Minibinder design against an archaeal arrestin-like N-terminal domain-containing protein

Target sequence: MTVDIKAPEKIKRGMVLEGTVIIALEKDVNFSDVIISFDNTITYPNPCTKNFSGWNLVSASQQNLDKGAKLRNAMIPFKFSIPEEAPPSYKGENIESIWQVNVKIDIPWAFDIHAEKYVEVER

Starting binder: SLLEKIVKAFKKNPDSQKFASEKFIKNLSKLLMKGIKKTKDKKIIELYIDGLHKNIMKSKDKKLIIEIIEFLIEID

Co-folded model of the target and the binder:
């Protein structure tokens, strides 16, 4: 089974990110939801705990609500506007800003399917 | 300085910031950013950066959060 995310590798703030999620499963599955999101995760390293807190500063989502249908092959287009004031992608010592497209396919009575693709939002 | 004492007090008792107003968080963040630019003491800079990290997590003001993130990128 594959979930492929077609999207630009880089994009500028204020633009519209357009792409397509391509789903190819070996057999039909029942699904309850397909969620496509574009998420900015802000993290910072904590030297005391060796972990850092991450949270979504900007998040937009699109739901495919054809519940109870069978899913095997799908081609789901998406569009996400990037706010002009959004933080750029950055990895540093005191802050990280990461943008990615996330796909979640909820399957009843089974593990969910996840896929992600990093997108560089330019400085 | 008074700013150092305030940040150290919040670090020792993080629950005391739980009810801080957005106006207080904004004003403190502006002072922290100015303080970082005016000092060369690495320990004070690290303390103030920790304060900014906590303010990002507590604020609901997206404009302020983005301003702090841009500042942290700038000084990195």
């Amino acid at each position: 089974m594959t979930v492929d995310i077609k999207a630009p590798e880089k994009i500028k703030r204020g633009m519209v990110l357009e792409g397509t999620v391509i789903i190819a499963l070996e057999k039909d599955v029942n699904f309850s939801d397909v969620i496509i999101s574009f998420d900015n995760t802000i993290t910072y390293p904590n030297p005391c705990t060796k972990n850092f807190s991450g949270w979504n500063l900007v998040s937009a989502s699109q739901q495919n609500l054809d519940k109870g249908a069978k899913l095997r092959n799908a081609m789901i287009p998406f569009k996400f506007s990037i706010p002009e004031e959004a933080p750029p992608s950055y990895k540093g010592e005191n802050i990280e800003s990461i943008w990615q497209v996330n796909v979640k396919i909820d399957i009843p009575w089974a593990f969910d399917i996840h896929a992600e693709k990093y997108v560089e939002v330019e400085r | 300085s008074l700013l150092e004492k305030i940040v150290k007090a919040f670090k020792k008792n993080p629950d005391s910031q739980k009810f801080a107003s957005e106006k207080f968080i904004k004003n403190l963040s502006k002072l922290l950013m100015k303080g970082i630019k005016k000092t060369k003491d690495k320990k004070i800079i690290e303390l103030y950066i920790d304060g900014l990290h906590k303010n990002i997590m507590k604020s609901k003001d997206k404009k302020l959060i983005i301003e702090i993130i841009e500042f942290l990128i700038e000084i990195d």

Every structure here is computed, and every statement about binding is a prediction drawn from those structures, with nothing measured.

Step 1. The starting binder takes M to Q at position 57, I to K at 66 and D to Q at 76, and computed binding goes down sharply. In the starting design, M57 (helix 4) lies against target Y44, S53 and W55, and I66 (helix 5) meets target E85. D76, in the terminal loop, hydrogen bonds to target Y90 and N94 and the backbone of E93 and N94. The variant cannot be placed reliably, and the three effects cannot be separated.

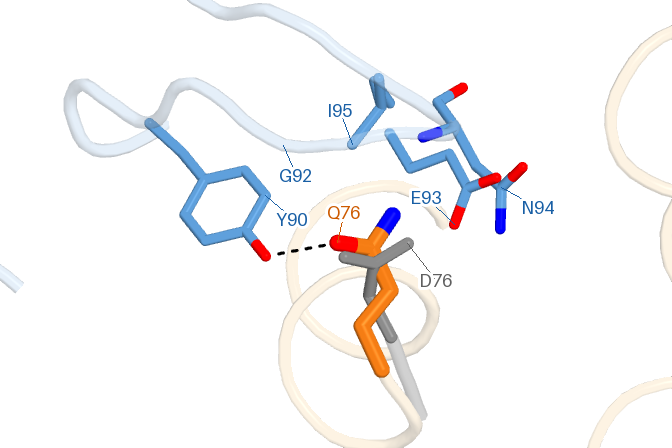
D to Q at binder position 76, with the old side chain gray, the new one orange and target Y90, G92, E93, N94 and I95 blue. These views use one predicted model apiece and draw its polar contacts as dashes; the text follows the consensus of the predictions, so the two can differ.

Step 2. D to E at position 76, made alone, is expected to reduce affinity greatly. The charge is kept and the side chain grows by one methylene, yet no dependable binding mode emerges. In this background, the hydrogen bonds to the target's Y90–N94 loop may rely on the shorter reach of D.

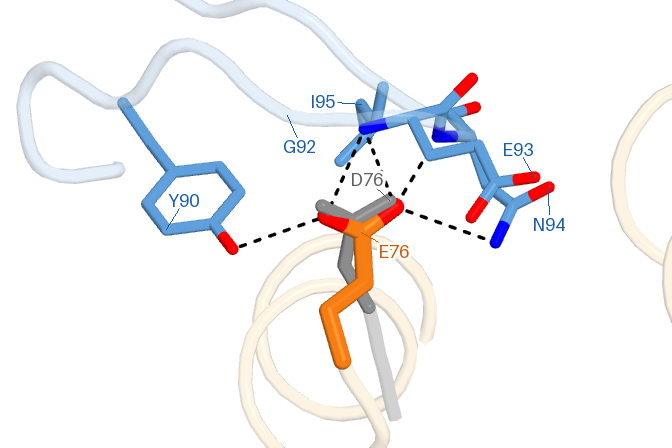
D to E at binder position 76, beside target Y90, G92, E93 and N94.

Step 3. With E to F at position 70, computed binding goes up, and this variant becomes the running best. Binder E70, on helix 5, forms a salt bridge with target R13. F70 gives that up but still touches R13 and also covers target A86, P87 and P88. Aromatic rings sit well against prolines, and burying this nonpolar patch probably outweighs the ion pair.

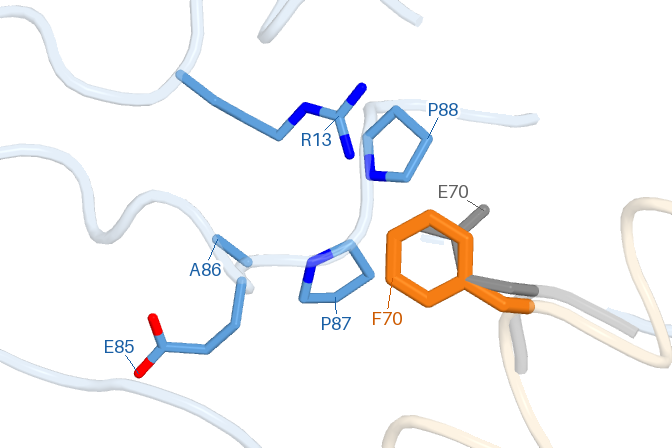
E to F at binder position 70, beside target R13, A86, P87 and P88.

Step 4. K to L at position 62, F to M at 70 and L to M at 72 together send computed binding far down. Binder L62 reaches target W55, where K62 only grazes L57, and M72 keeps the contact with target I95. M70, however, retains only P88 of the patch under F70. Helix 4 also loses contacts with target N94 and Y44, so the cost seems to spread beyond the substituted positions.

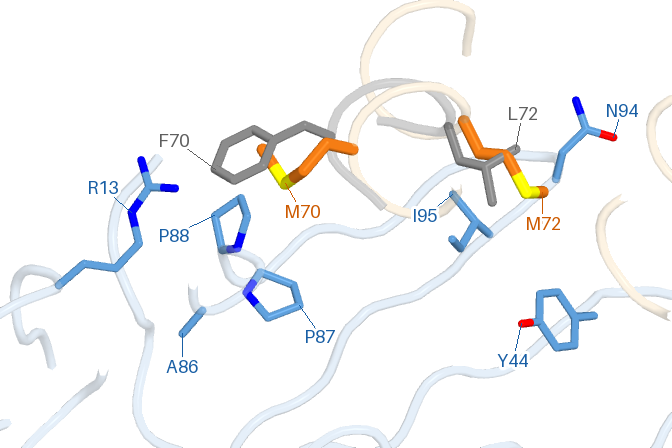
F to M at binder position 70 and L to M at 72, with target R13, A86, P87, P88 and I95.

Step 5. I to M at position 49, I to P at 66 and I to V at 73 are expected to reduce affinity severely. In the running best, I49 rests on target N94, I66 brushes target L57 and E85, and I73 sits against target P88 and Y90. The variant's placement is uncertain. Proline lacks a backbone NH and may disrupt helix 5, though the other substitutions could also contribute.

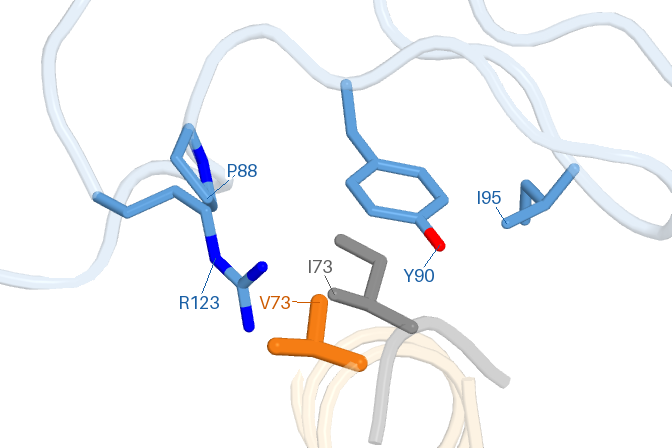
I to V at binder position 73, with the variant laid onto the earlier pose near target P88 and Y90.

Step 6. Computed binding drops steeply with D to S at position 50, L to I at 72 and D to A at 76. Beforehand, D50 skims target P47, L72 contacts target I95 and D76 hydrogen bonds to the loop around target Y90. Alanine has no side-chain hydrogen bonds to offer, and isoleucine branches closer to the backbone than leucine. With no trustworthy complex, the cause stays open.

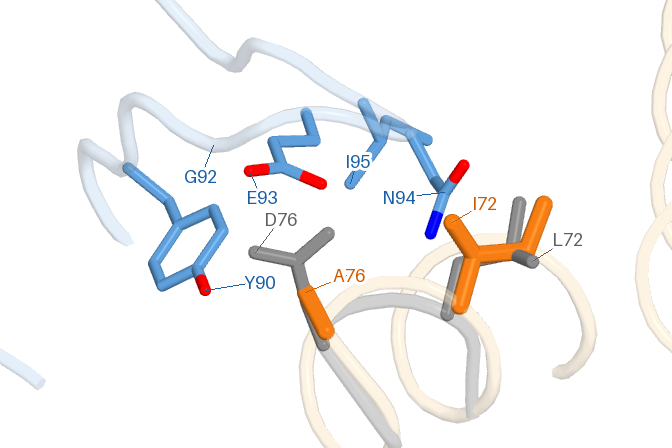
D to A at binder position 76 and L to I at 72, with the variant laid onto the earlier pose near target Y90, N94 and I95.

Step 7. K to F at position 54 and I to V at 69 are expected to enhance affinity, and both are carried forward. Binder K54 has no lasting partner, whereas F54 lies against target P47 and C48. V69 keeps target I42 and adds I95. Binder P14 now meets target C48, D50 settles on P47 and H53 hydrogen bonds to the P45 backbone, although D76 loses G92 and its bond to the N94 backbone. Better coverage of the target's P45–C48 stretch is a plausible explanation, but neither substitution is tested alone.

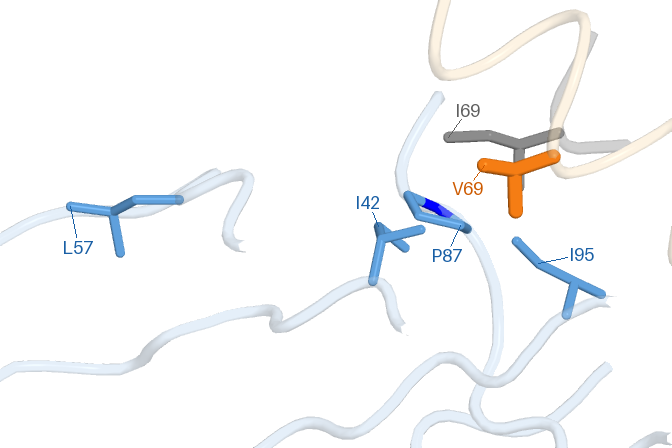
I to V at binder position 69, among target I42, L57, P87 and I95.

Step 8. After H to F at position 53 and I to Y at 65, computed binding goes down heavily. Binder H53 touches target Y44 and P47 and hydrogen bonds to the backbone of P45 and N94. F53 cannot make those bonds and lies against Y44, F52 and I95. Y65 gains target N40, I42, W55 and L57, but the binder moves, and its contacts from P14, D50 and F54 to target C48 or P47 loosen. The new contacts apparently do not repay the lost ones.

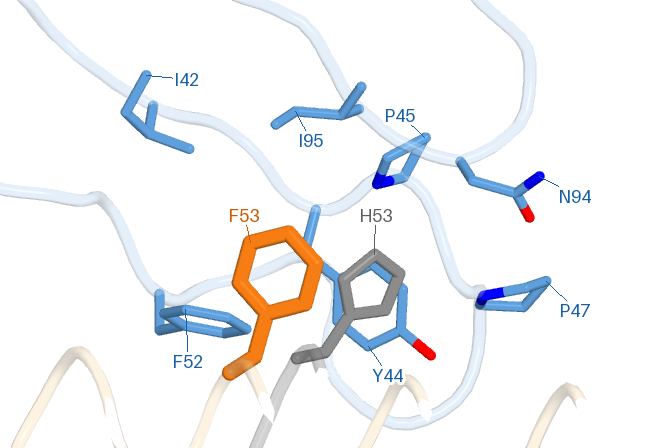
H to F at binder position 53, with target Y44, P45, P47, F52, N94 and I95.

Step 9. F to V at position 70 and D to G at 76 leave computed binding about level, and the running best stands. V70 touches only target P87, and binder I66 loses its contact with that proline. G76 still hydrogen bonds to target Y90, now through its backbone. Neither the ring at 70 nor an acid at 76 appears indispensable here, although the two effects could be cancelling.

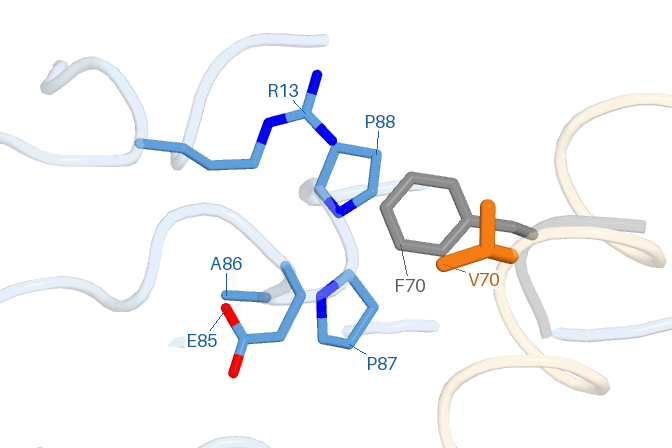
F to V at binder position 70, beside target R13, A86, P87 and P88.

Step 10. D to A at position 50 with V to L at 69 is expected to reduce affinity substantially. A50 only just reaches target P47, on which D50 rests. L69 keeps target I42 and I95 and touches P87, while binder I66 comes off P87. Leucine may crowd this site, but such modest contact changes do not explain so large a drop.

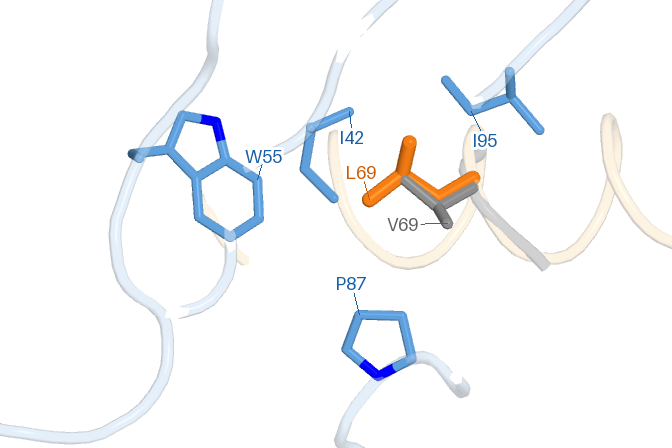
V to L at binder position 69, among target I42, W55, P87 and I95.

Step 11. With F to Q at position 54 and F to E at 70, computed binding goes down. Q54 leaves target P47 and C48, and binder P14, D50 and H53 lose contacts there too. E70 restores the salt bridge to target R13 but uncovers A86, P87 and P88. Binder K62 gains target W55 and D76 regains the N94 backbone, yet the result suggests that these proline-containing patches prefer nonpolar cover.

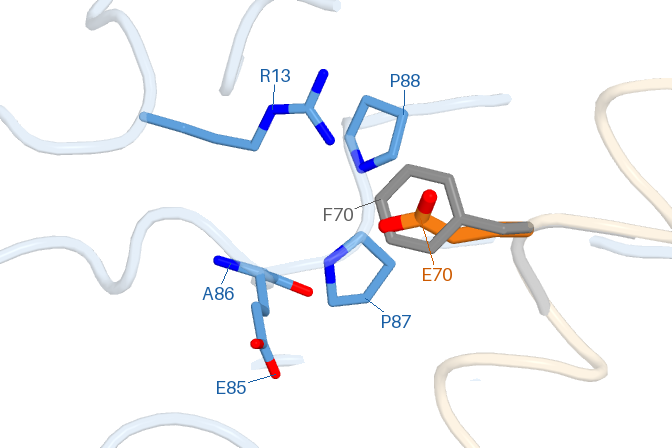
F to E at binder position 70, beside target R13, A86, P87 and P88.

Step 12. F to N at position 54 plus I to A at 73 is expected to reduce affinity by a wide margin. No convincing complex is found. The substitutions remove the ring that covers target P47 and C48 and most of the side chain that meets target P88 and Y90, so both helices probably lose hydrophobic contact.

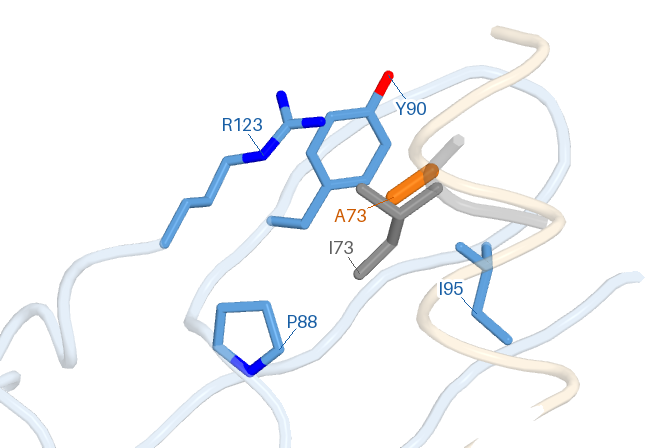
I to A at binder position 73, near target P88, Y90, I95 and R123.

Step 13. Computed binding falls steeply for P to K at position 14 with L to Q at 72. In the running best, P14 (helix 2) touches target C48 and L72 touches target I95. Polar side chains are likely poor partners for either, and they could also disturb the binder's fold. The model is too uncertain to tell which matters.

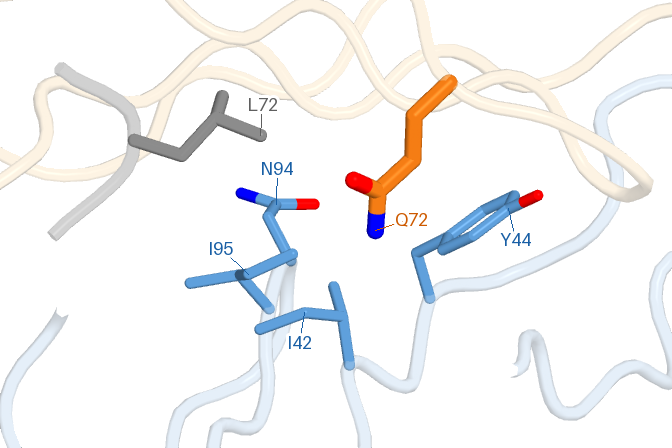
L to Q at binder position 72, with the variant laid onto the earlier pose near target I42, Y44, N94 and I95.

Step 14. V to L at position 69 and I to W at 73 are expected to reduce affinity drastically. Both add bulk on helix 5, where V69 meets target I42 and I95 and I73 meets target P88 and Y90. The variant has no reliable placement, perhaps because there is too little room. As in step 10, L69 is not tested alone.

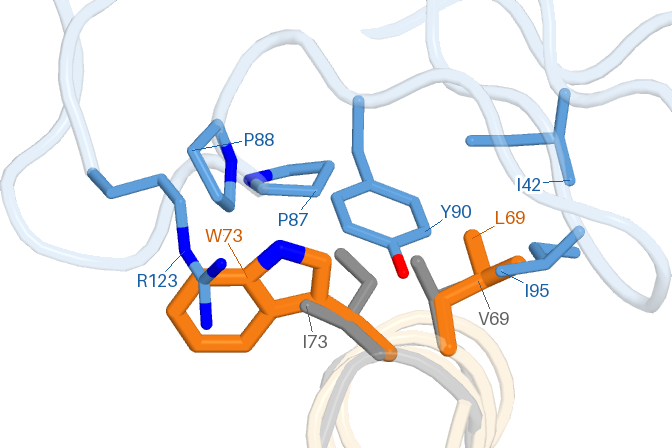
I to W at binder position 73 and V to L at 69, with the variant laid onto the earlier pose near target I42, P88, Y90 and I95.

Step 15. P to Y at position 14, M to V at 57 and D to Y at 76 take computed binding far down. The original residues contact target C48, Y44 and Y90, respectively. Two large rings and a shorter, branched side chain could each spoil the fit, but the prediction settles on no arrangement that would show how.

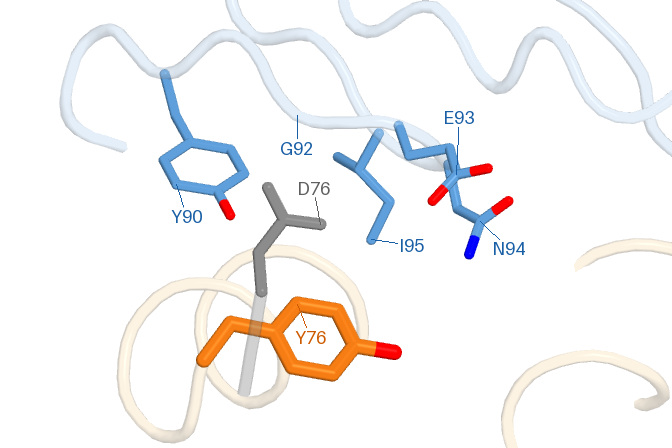
D to Y at binder position 76, beside target Y90, G92, E93 and N94.

Step 16. For I to L at position 56, K to W at 58 and D to E at 76, computed binding goes up, making this the running best. L56 keeps the contact with target Y44, and neither K58 nor W58 consistently touches the target. E76 retains the hydrogen bond to target Y90 and also reaches G92 and the backbone of E93 and N94. Its extra length may recover the loop contacts that D76 no longer makes. The same substitution is strongly unfavorable in step 2, so its effect seems to depend on the surrounding design, and it cannot take sole credit.

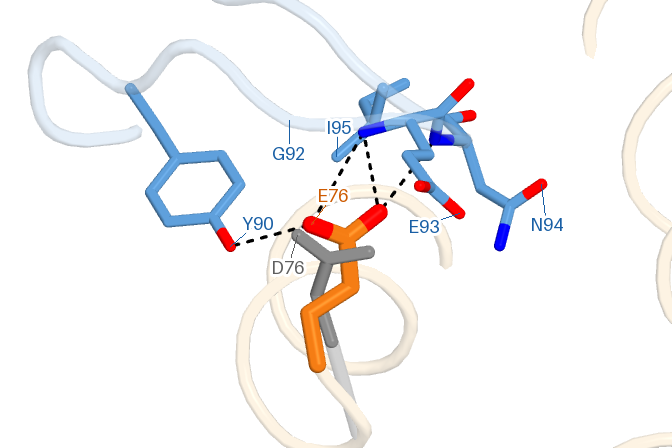
D to E at binder position 76, beside target Y90, G92, E93 and N94.

Step 17. F to Q at position 54 with E to R at 76 is expected to reduce affinity sharply. Q54 removes the ring over target P47 and C48. R76 puts a long, positive hydrogen-bond donor where a carboxylate meets the target's Y90–N94 loop. Either could explain why no dependable complex forms in the prediction.

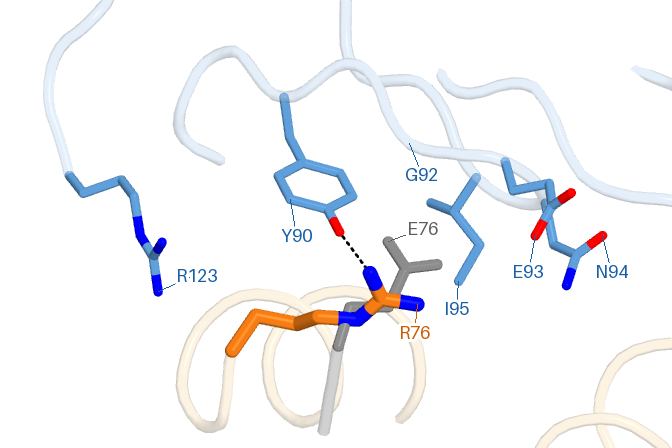
E to R at binder position 76, near target Y90, E93, N94 and R123.

Step 18. I to V at position 49, made alone, sends computed binding far down. Binder I49 leans on target N94, while V49, one methyl group smaller, has no persistent partner. The binder repositions, H53 loses both its contact and its hydrogen bond with N94, and V69 leaves target P87. I49 therefore seems to help hold helix 4 in register.

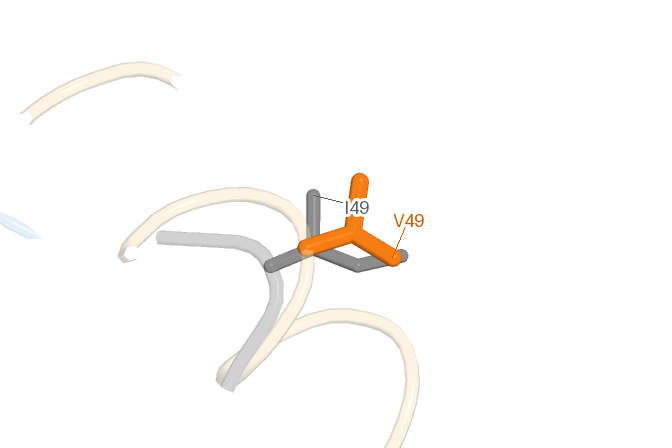
I to V at binder position 49, with the old binder laid onto the new pose and no target residue close enough to draw.

The best design overall comes from step 16. It carries F54, L56, W58, V69, F70 and E76, has a confidently predicted interface, and is expected to bind far better than the starting binder.

Final binder: SLLEKIVKAFKKNPDSQKFASEKFIKNLSKLLMKGIKKTKDKKIIELYIDGLHFNLMWSKDKKLIIEIVFFLIEIE

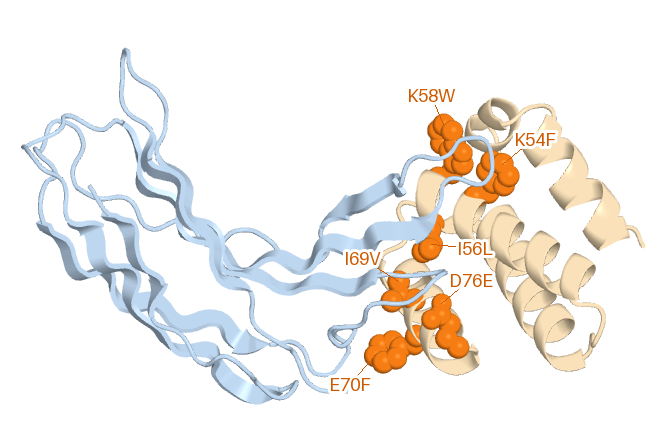
The whole final complex, with the target pale blue, the binder pale orange and the side chains that differ from the start as orange spheres.

The predictions favor a largely nonpolar binder face with a few well-placed hydrogen bonds. On helix 4, they favor I49 against target N94, H53 bonding to the backbone of target P45 and N94, and L56 and M57 against target Y44. An aromatic residue at 54 suits target P47 and C48, supported by binder D50 and P14. On helix 5, they favor a nonpolar residue at 70 over target R13 and A86–P88, with F the best supported and V tolerated alongside G76. Medium or small aliphatic residues fill the rest: I65 on target W55 and L57, V69 on I42, P87 and I95, L72 on I95, and I73 on P88 and Y90.

At binder position 76, the predictions favor a hydrogen bond to target Y90. D or E can supply it, depending on the background, and so can the backbone of G. They argue against shortening I49 or trading the ring at 70 for the salt bridge. Less certainly, since these changes occur only in combination, they disfavor F at 53, polar residues at 54 or 72, proline within helix 5, L at 69, a much larger or smaller residue at 73, and Q, A, Y or R at 76.